Target, heme-degrading monooxygenase HmoA from an unclassified Acinetobacter: MNFVVIFKAKIKNIDDEYVILASQMRHKAMHDYHCIKFESYQEKDNEVSLSYWSRLEDIQAWRQDTQHLYAQQKGRLSWYDTYSIEVCQIQRAYQSE

Starting nanobody, numbered sequentially along the chain: QLQLVESGGGLVQAGGSLRLSCTASGSFADMGWFRQGPGKEREFVAYIFWDGGNTYYADSVKGRFTISRDNAKNTLYLQMNSLKSEDTAVYYCAALPSEDSQYDHVWGKGTRVTVSS

All structures and binding outcomes here are computed predictions, not measurements.

## Step 1

A29L/D30R/S98N changes the binder's CDR1 and CDR3 loops. Its D30 hydrogen-bonds to target helix residues S23 and H27, while A29 and S98 only graze target H27 and H31, respectively.

The combination is predicted to diminish binding sharply. No reliable pose emerges, possibly because arginine cannot replace the short, acidic D30. The starting design remains the reference, the best so far.

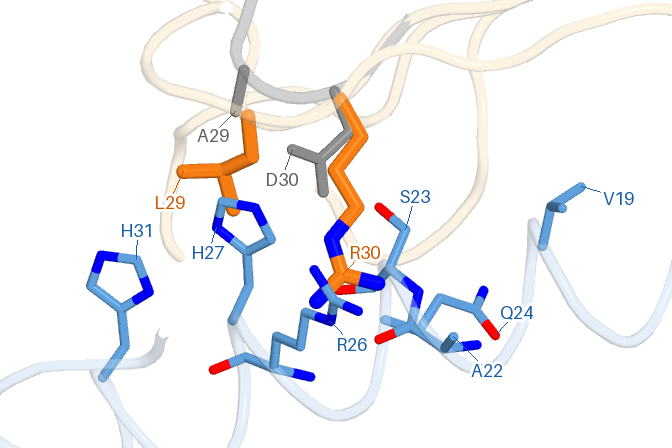
Binder D30R/A29L overlaid on the reference pose near target S23, H27 and H31, with old side chains gray, new ones orange and target residues blue. These views use one predicted model apiece and draw its polar contacts as dashes; a bond that most other predictions lack is treated as absent in the text.

## Step 2

In D51Y/E99D/Q102N, binder D51 in CDR2 brushes target F38, and the two CDR3 residues make no lasting contact.

These edits are predicted to boost binding, and all three enter the reference. Y51 lies against target R26, H27, M30 and H31, with a hydrogen bond to H31 and a backbone-mediated one to R26. Binder G52 also gains a backbone-to-backbone bond with target F38. An aromatic ring covering the helix is the likeliest cause, though D51Y is not tested alone.

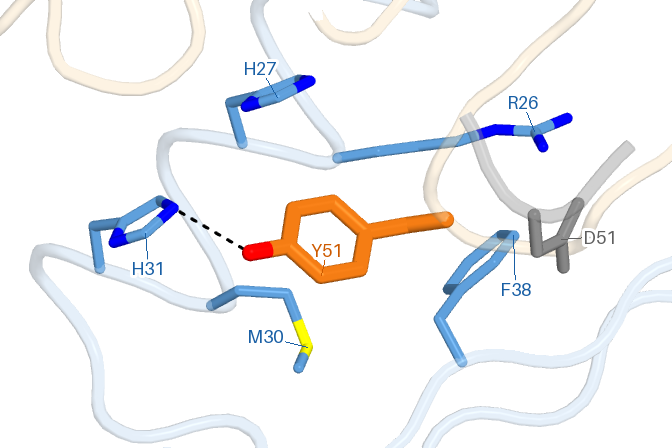
Binder D51Y in the new pose, with target R26, H27, M30, H31 and F38.

## Step 3

D30T/Y103K replaces the aspartate bonded to target S23 and H27, and a CDR3 tyrosine spanning target Q24, H27, K28 and D32.

Predicted binding diminishes greatly, and the reference stands. The binder cannot be placed with confidence, perhaps because two anchors around target H27 change at once.

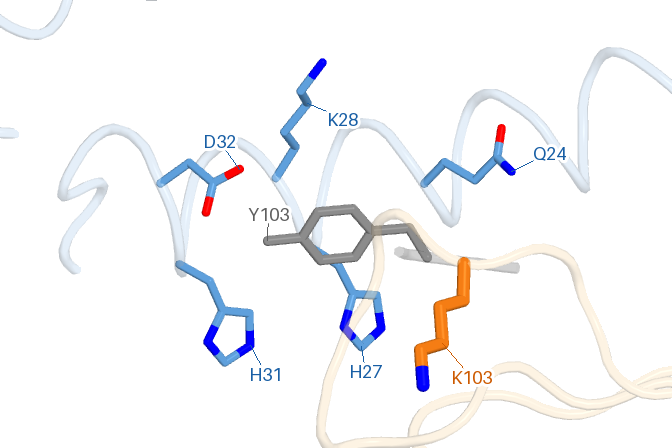
Binder Y103K overlaid on the reference pose near target Q24, H27, K28 and D32.

## Step 4

Y56K/D104N alters binder Y56, which contacts target I14, Y18 and Q42 and hydrogen-bonds to Y18 and E47. Binder D104 only skims target Q24.

The pair is predicted to boost binding and joins the reference. K56 stays against target Y18, hydrogen-bonds to Q42 and forms a salt bridge with E47. Charge pairing with this strand plausibly outweighs the lost ring, although D104N may contribute.

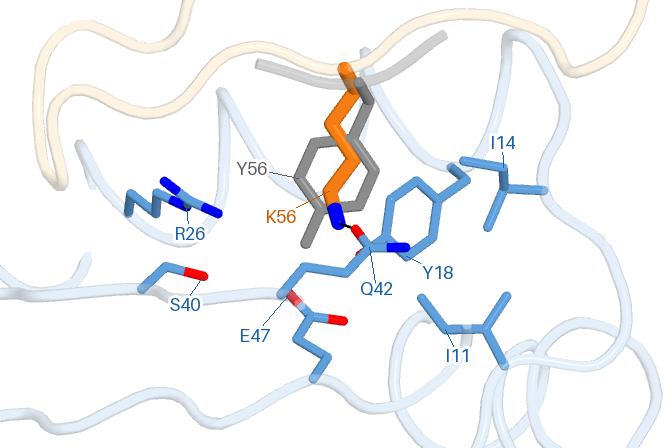
Binder Y56K with target I14, Y18, Q42 and E47.

## Step 5

Y47W/F49M/Y51H changes a row of binder aromatics along the target helix. Y47 meets target V19 and S23; F49 meets those plus A22 and R26; Y51 covers target R26, H27, M30 and H31.

The set is predicted to diminish binding substantially and is dropped. W47 keeps its packing but loses the hydrogen bond to target S23, M49 shifts to target R26 and S40, and H51 retains only M30. Thinner coverage of the helix probably explains the loss.

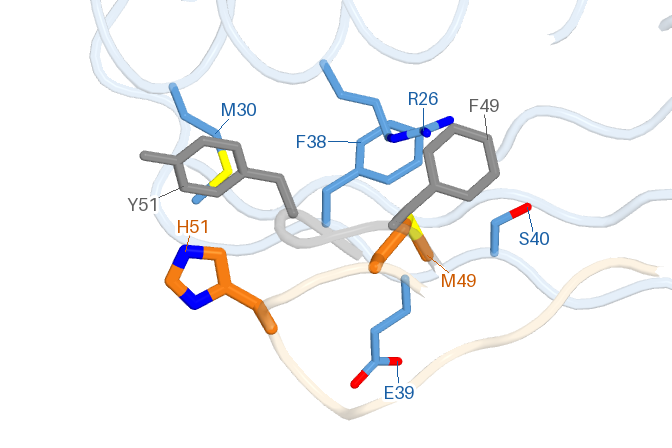
Binder Y51H/F49M in the new pose, with target R26, M30 and S40.

## Step 6

D30N/H105I neutralizes the aspartate facing target S23 and H27 and replaces a histidine resting on target I20.

Modelled binding is much diminished, with no dependable pose, so the reference holds. Asparagine is close to aspartate in shape, which hints that the charge matters, but H105I could also be responsible.

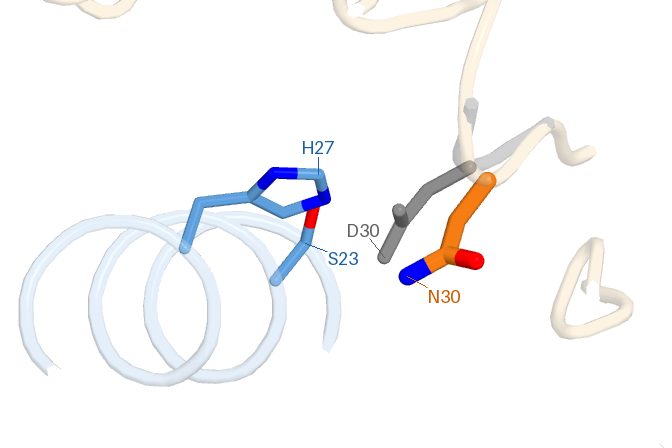
Binder D30N overlaid on the reference pose beside target S23 and H27.

## Step 7

F49Y/Y51W/H105Y enlarges three binder rings. F49 sits on target V19, A22, S23 and R26, Y51 farther along the helix around H27 and M30, and H105 on target I20.

These edits are predicted to diminish binding strongly and are not kept. Y105 adds a hydrogen bond to target S23, but Y49 holds only target R26, and W51 only M30. Aromatic character alone appears insufficient at 49 and 51.

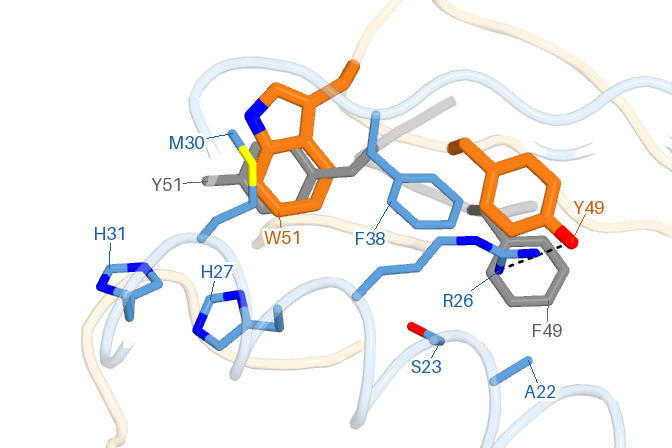
Binder Y51W/F49Y with target A22, S23, R26, H27 and M30.

## Step 8

D30H/N54S swaps two hydrogen-bonding binder residues: D30, paired with target S23 and H27, and N54 in CDR2, paired with target R26.

Predicted binding diminishes steeply, leaving the reference unchanged. Without a trustworthy pose, there are no contacts to explain why.

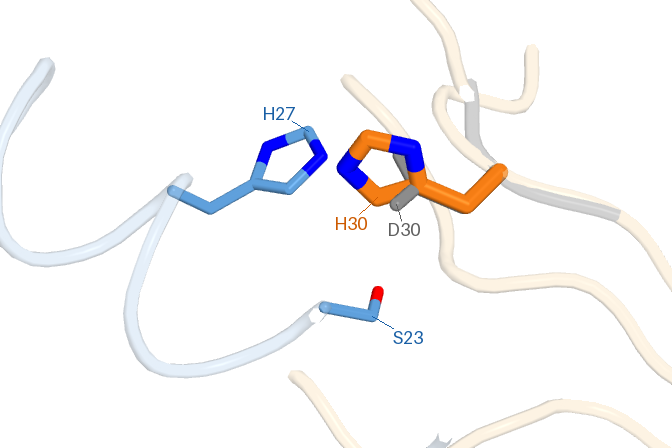
Binder D30H overlaid on the reference pose beside target S23 and H27.

## Step 9

D30Y/G52A/N54H changes the same partners of target S23, H27 and R26, plus the glycine whose backbone pairs with target F38.

Together they are predicted to diminish binding severely and are discarded. The binder's placement is uncertain; larger side chains may crowd these close polar contacts.

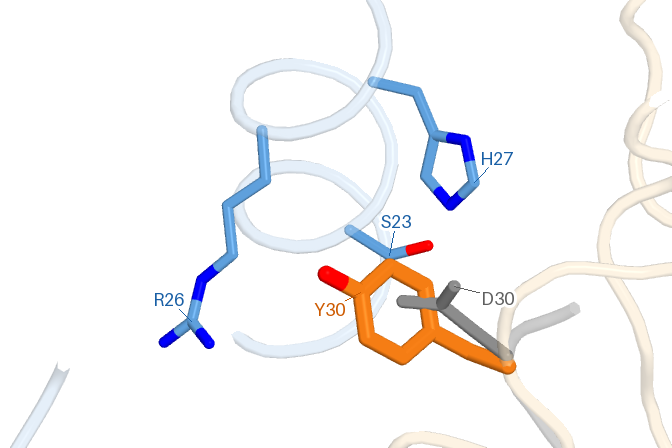
Binder D30Y overlaid on the reference pose near target S23, R26 and H27.

## Step 10

G52D/Y103R puts charges in place of the glycine bonded to target F38 and the tyrosine lying across target Q24, H27, K28 and D32.

Computed binding is greatly diminished, and neither edit is kept. D52 gains a salt bridge to target R26 and hydrogen bonds to S40, but the F38 pairing disappears and R103 merely grazes target Q24. The new polar contacts apparently cannot offset those losses.

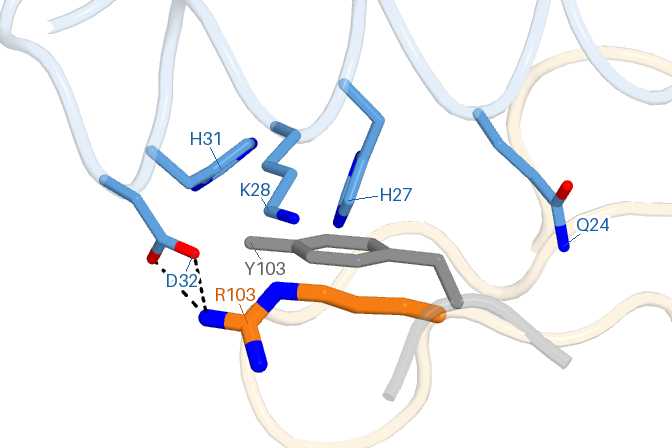
Binder Y103R with target Q24, H27, K28 and D32.

## Step 11

G52T/Y103H again edits the backbone partner of target F38 and the ring over target Q24, H27, K28 and D32.

The pair is predicted to diminish binding markedly, so the reference stays. H103 preserves most of the tyrosine's contacts. T52 lies against target F38, E39 and S40 without the backbone bond, and neighboring binder Y51 loses its hydrogen bonds. A side chain at 52 may distort the loop.

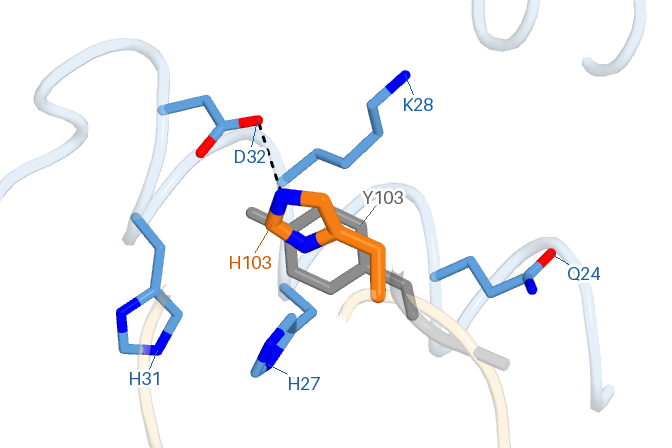
Binder Y103H with target Q24, H27, K28 and D32.

## Step 12

N54R/K56Y/Y103F affects three polar links: binder N54 to target R26, K56 to target E47, and Y103 to target D32.

Predicted binding diminishes by a wide margin, and the edits are dropped. R54 takes over the salt bridge to target E47, Y56 contacts target I14, Y18 and Q42, and F103 loses the bond to D32. Binder F49 and Y51 also shed contacts, suggesting a poorer fit on the helix.

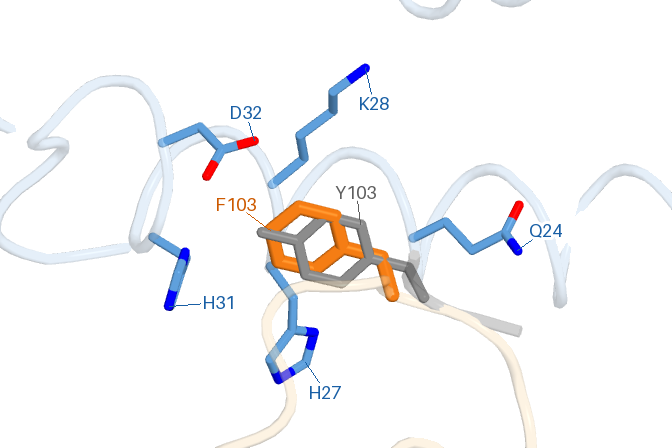
Binder Y103F with target Q24, H27, K28, H31 and D32.

## Step 13

F49T/K56Y replaces the ring over target V19, A22, S23 and R26 and the lysine paired with target E47.

This variant is predicted to diminish binding heavily and is set aside. T49 scarcely reaches target R26, and Y56 touches only target Q42. Lost hydrophobic packing and the missing salt bridge probably both matter.

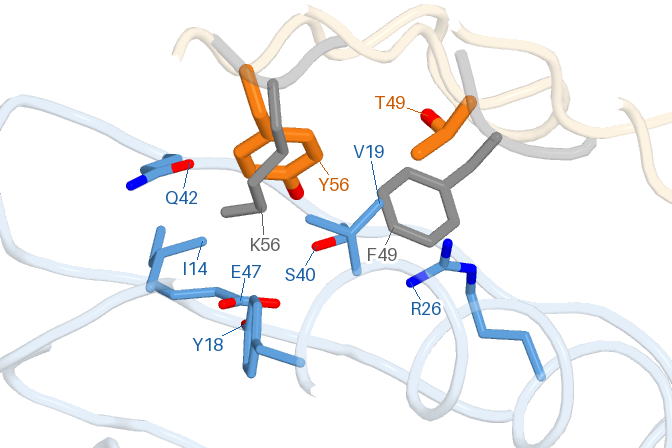
Binder K56Y/F49T with target V19, R26, Q42 and E47.

## Step 14

F28T/L96V changes binder F28 in CDR1, which has no stable target contact, and L96 in CDR3, which rests on target H27.

Predicted binding gets a boost, making this the reference. T28 stays off the target, and V96 just brushes target S23. Elsewhere, Y51 gains a hydrogen bond to target H27 as D30 loses its own, Y103 reaches target S23, and F44 regains a backbone bond with target D16. The edited residues' contacts do not explain the gain; the loops may settle differently.

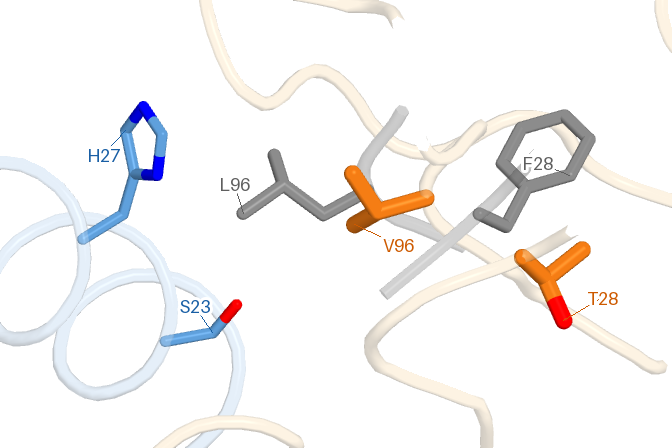
Binder L96V/F28T with target S23 and H27.

## Step 15

F49L/N54R edits the ring covering target V19, A22, S23 and R26, and the asparagine touching target R26 and S40.

The result is sharply diminished predicted binding, and the reference holds. L49 keeps only target R26, while R54 moves to target Y41. Leucine is hydrophobic but may lack the flat breadth to span this patch.

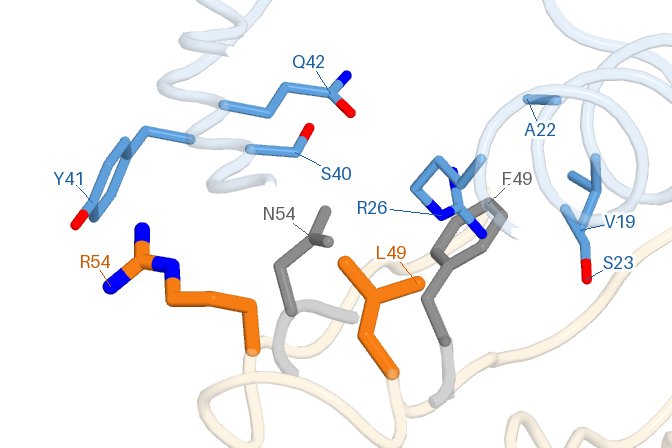
Binder F49L/N54R with target V19, A22, R26, S40 and Y41.

## Step 16

Y51D/N102L restores the starting aspartate where tyrosine covers target R26, H27 and M30. Binder N102 has only glancing contact with target Q24.

The edits are predicted to diminish binding greatly and are discarded. D51 leaves the helix for the backbone of target S40, and L102 makes no lasting contact. This supports the inference that Y51 drives the gain in step 2.

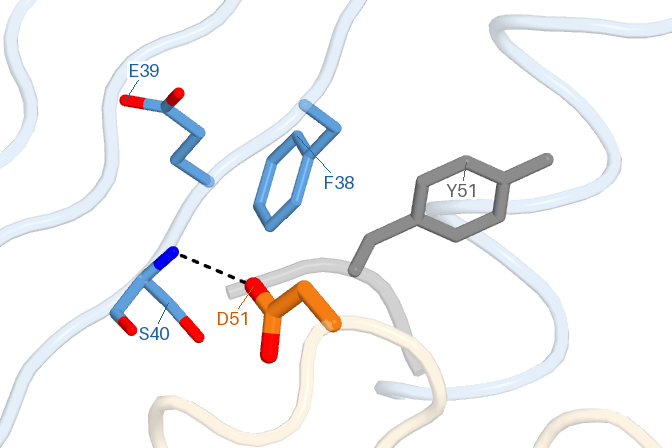
Binder Y51D in the new pose, with target F38, E39 and S40.

## Step 17

Y47I/F49K removes two binder rings that share target V19 and S23, with F49 also reaching A22 and R26.

Modelled binding diminishes drastically, and the reference is retained. No convincing pose forms. Lysine probably suits this partly nonpolar patch beside the target's positive R26 poorly, though its effect is not isolated.

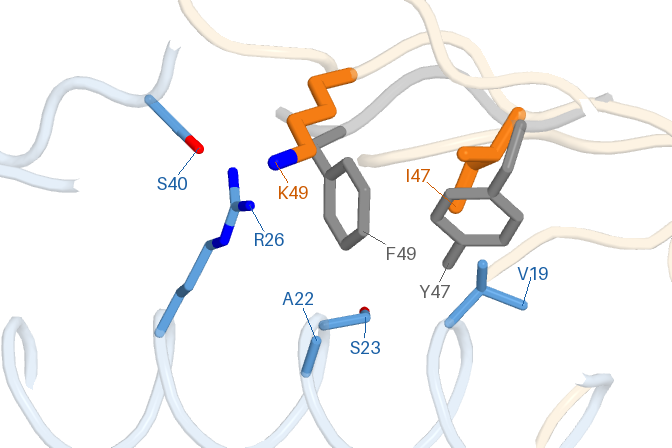
Binder F49K/Y47I overlaid on the reference pose near target V19, A22, S23 and R26.

## Step 18

Y51N/N54Q shrinks the residue over target R26, H27 and M30 and lengthens the one touching target R26 and S40.

The pair is predicted to diminish binding and is not adopted. Q54 hydrogen-bonds to both existing partners, whereas N51 trades the helix for the backbone of target F38. The missing ring is the likelier cause.

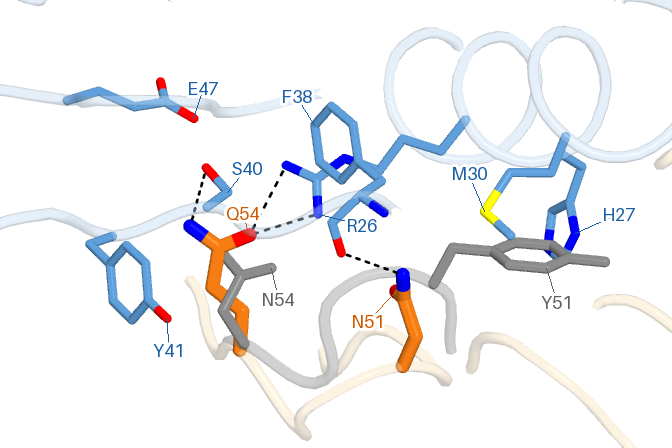
Binder Y51N/N54Q with target R26, H27, M30, F38 and S40.

## What the predictions favor

The best design carries F28T/D51Y/Y56K/L96V/E99D/Q102N/D104N from steps 2, 4 and 14, which together are predicted to boost binding greatly over the start.

Final sequence: QLQLVESGGGLVQAGGSLRLSCTASGSTADMGWFRQGPGKEREFVAYIFWYGGNTKYADSVKGRFTISRDNAKNTLYLQMNSLKSEDTAVYYCAAVPSDDSNYNHVWGKGTRVTVSS

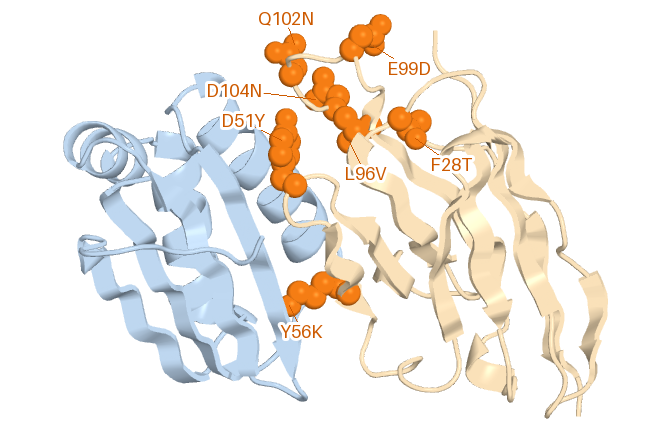
The final complex, with the target pale blue, the binder pale orange and side chains that differ from the start as orange spheres.

The predictions favor aromatic coverage of the target helix from V19 to M30, supplied by binder Y47, F49, Y51 and Y103. The unedited binder residues F34, F44 and W107 cover the patch around target D16, V19 and I20, helped by H105, while binder R42 pairs with D16.

Polar contacts complete the site. The favored binder has an aspartate at 30 facing target S23, a glycine at 52, an asparagine at 54 bonded to target R26, and a positive lysine at 56 opposite target E47. Smaller residues at binder 28 and 96 are favored as a pair.

The predictions argue against replacing binder D30, adding a side chain at 52, or exchanging F49, Y51 or Y103, even for similar rings. Since every step combines edits, these preferences are inferred from recurring patterns. Above all, avoid gaining a polar contact at the cost of the aromatic fit along the helix.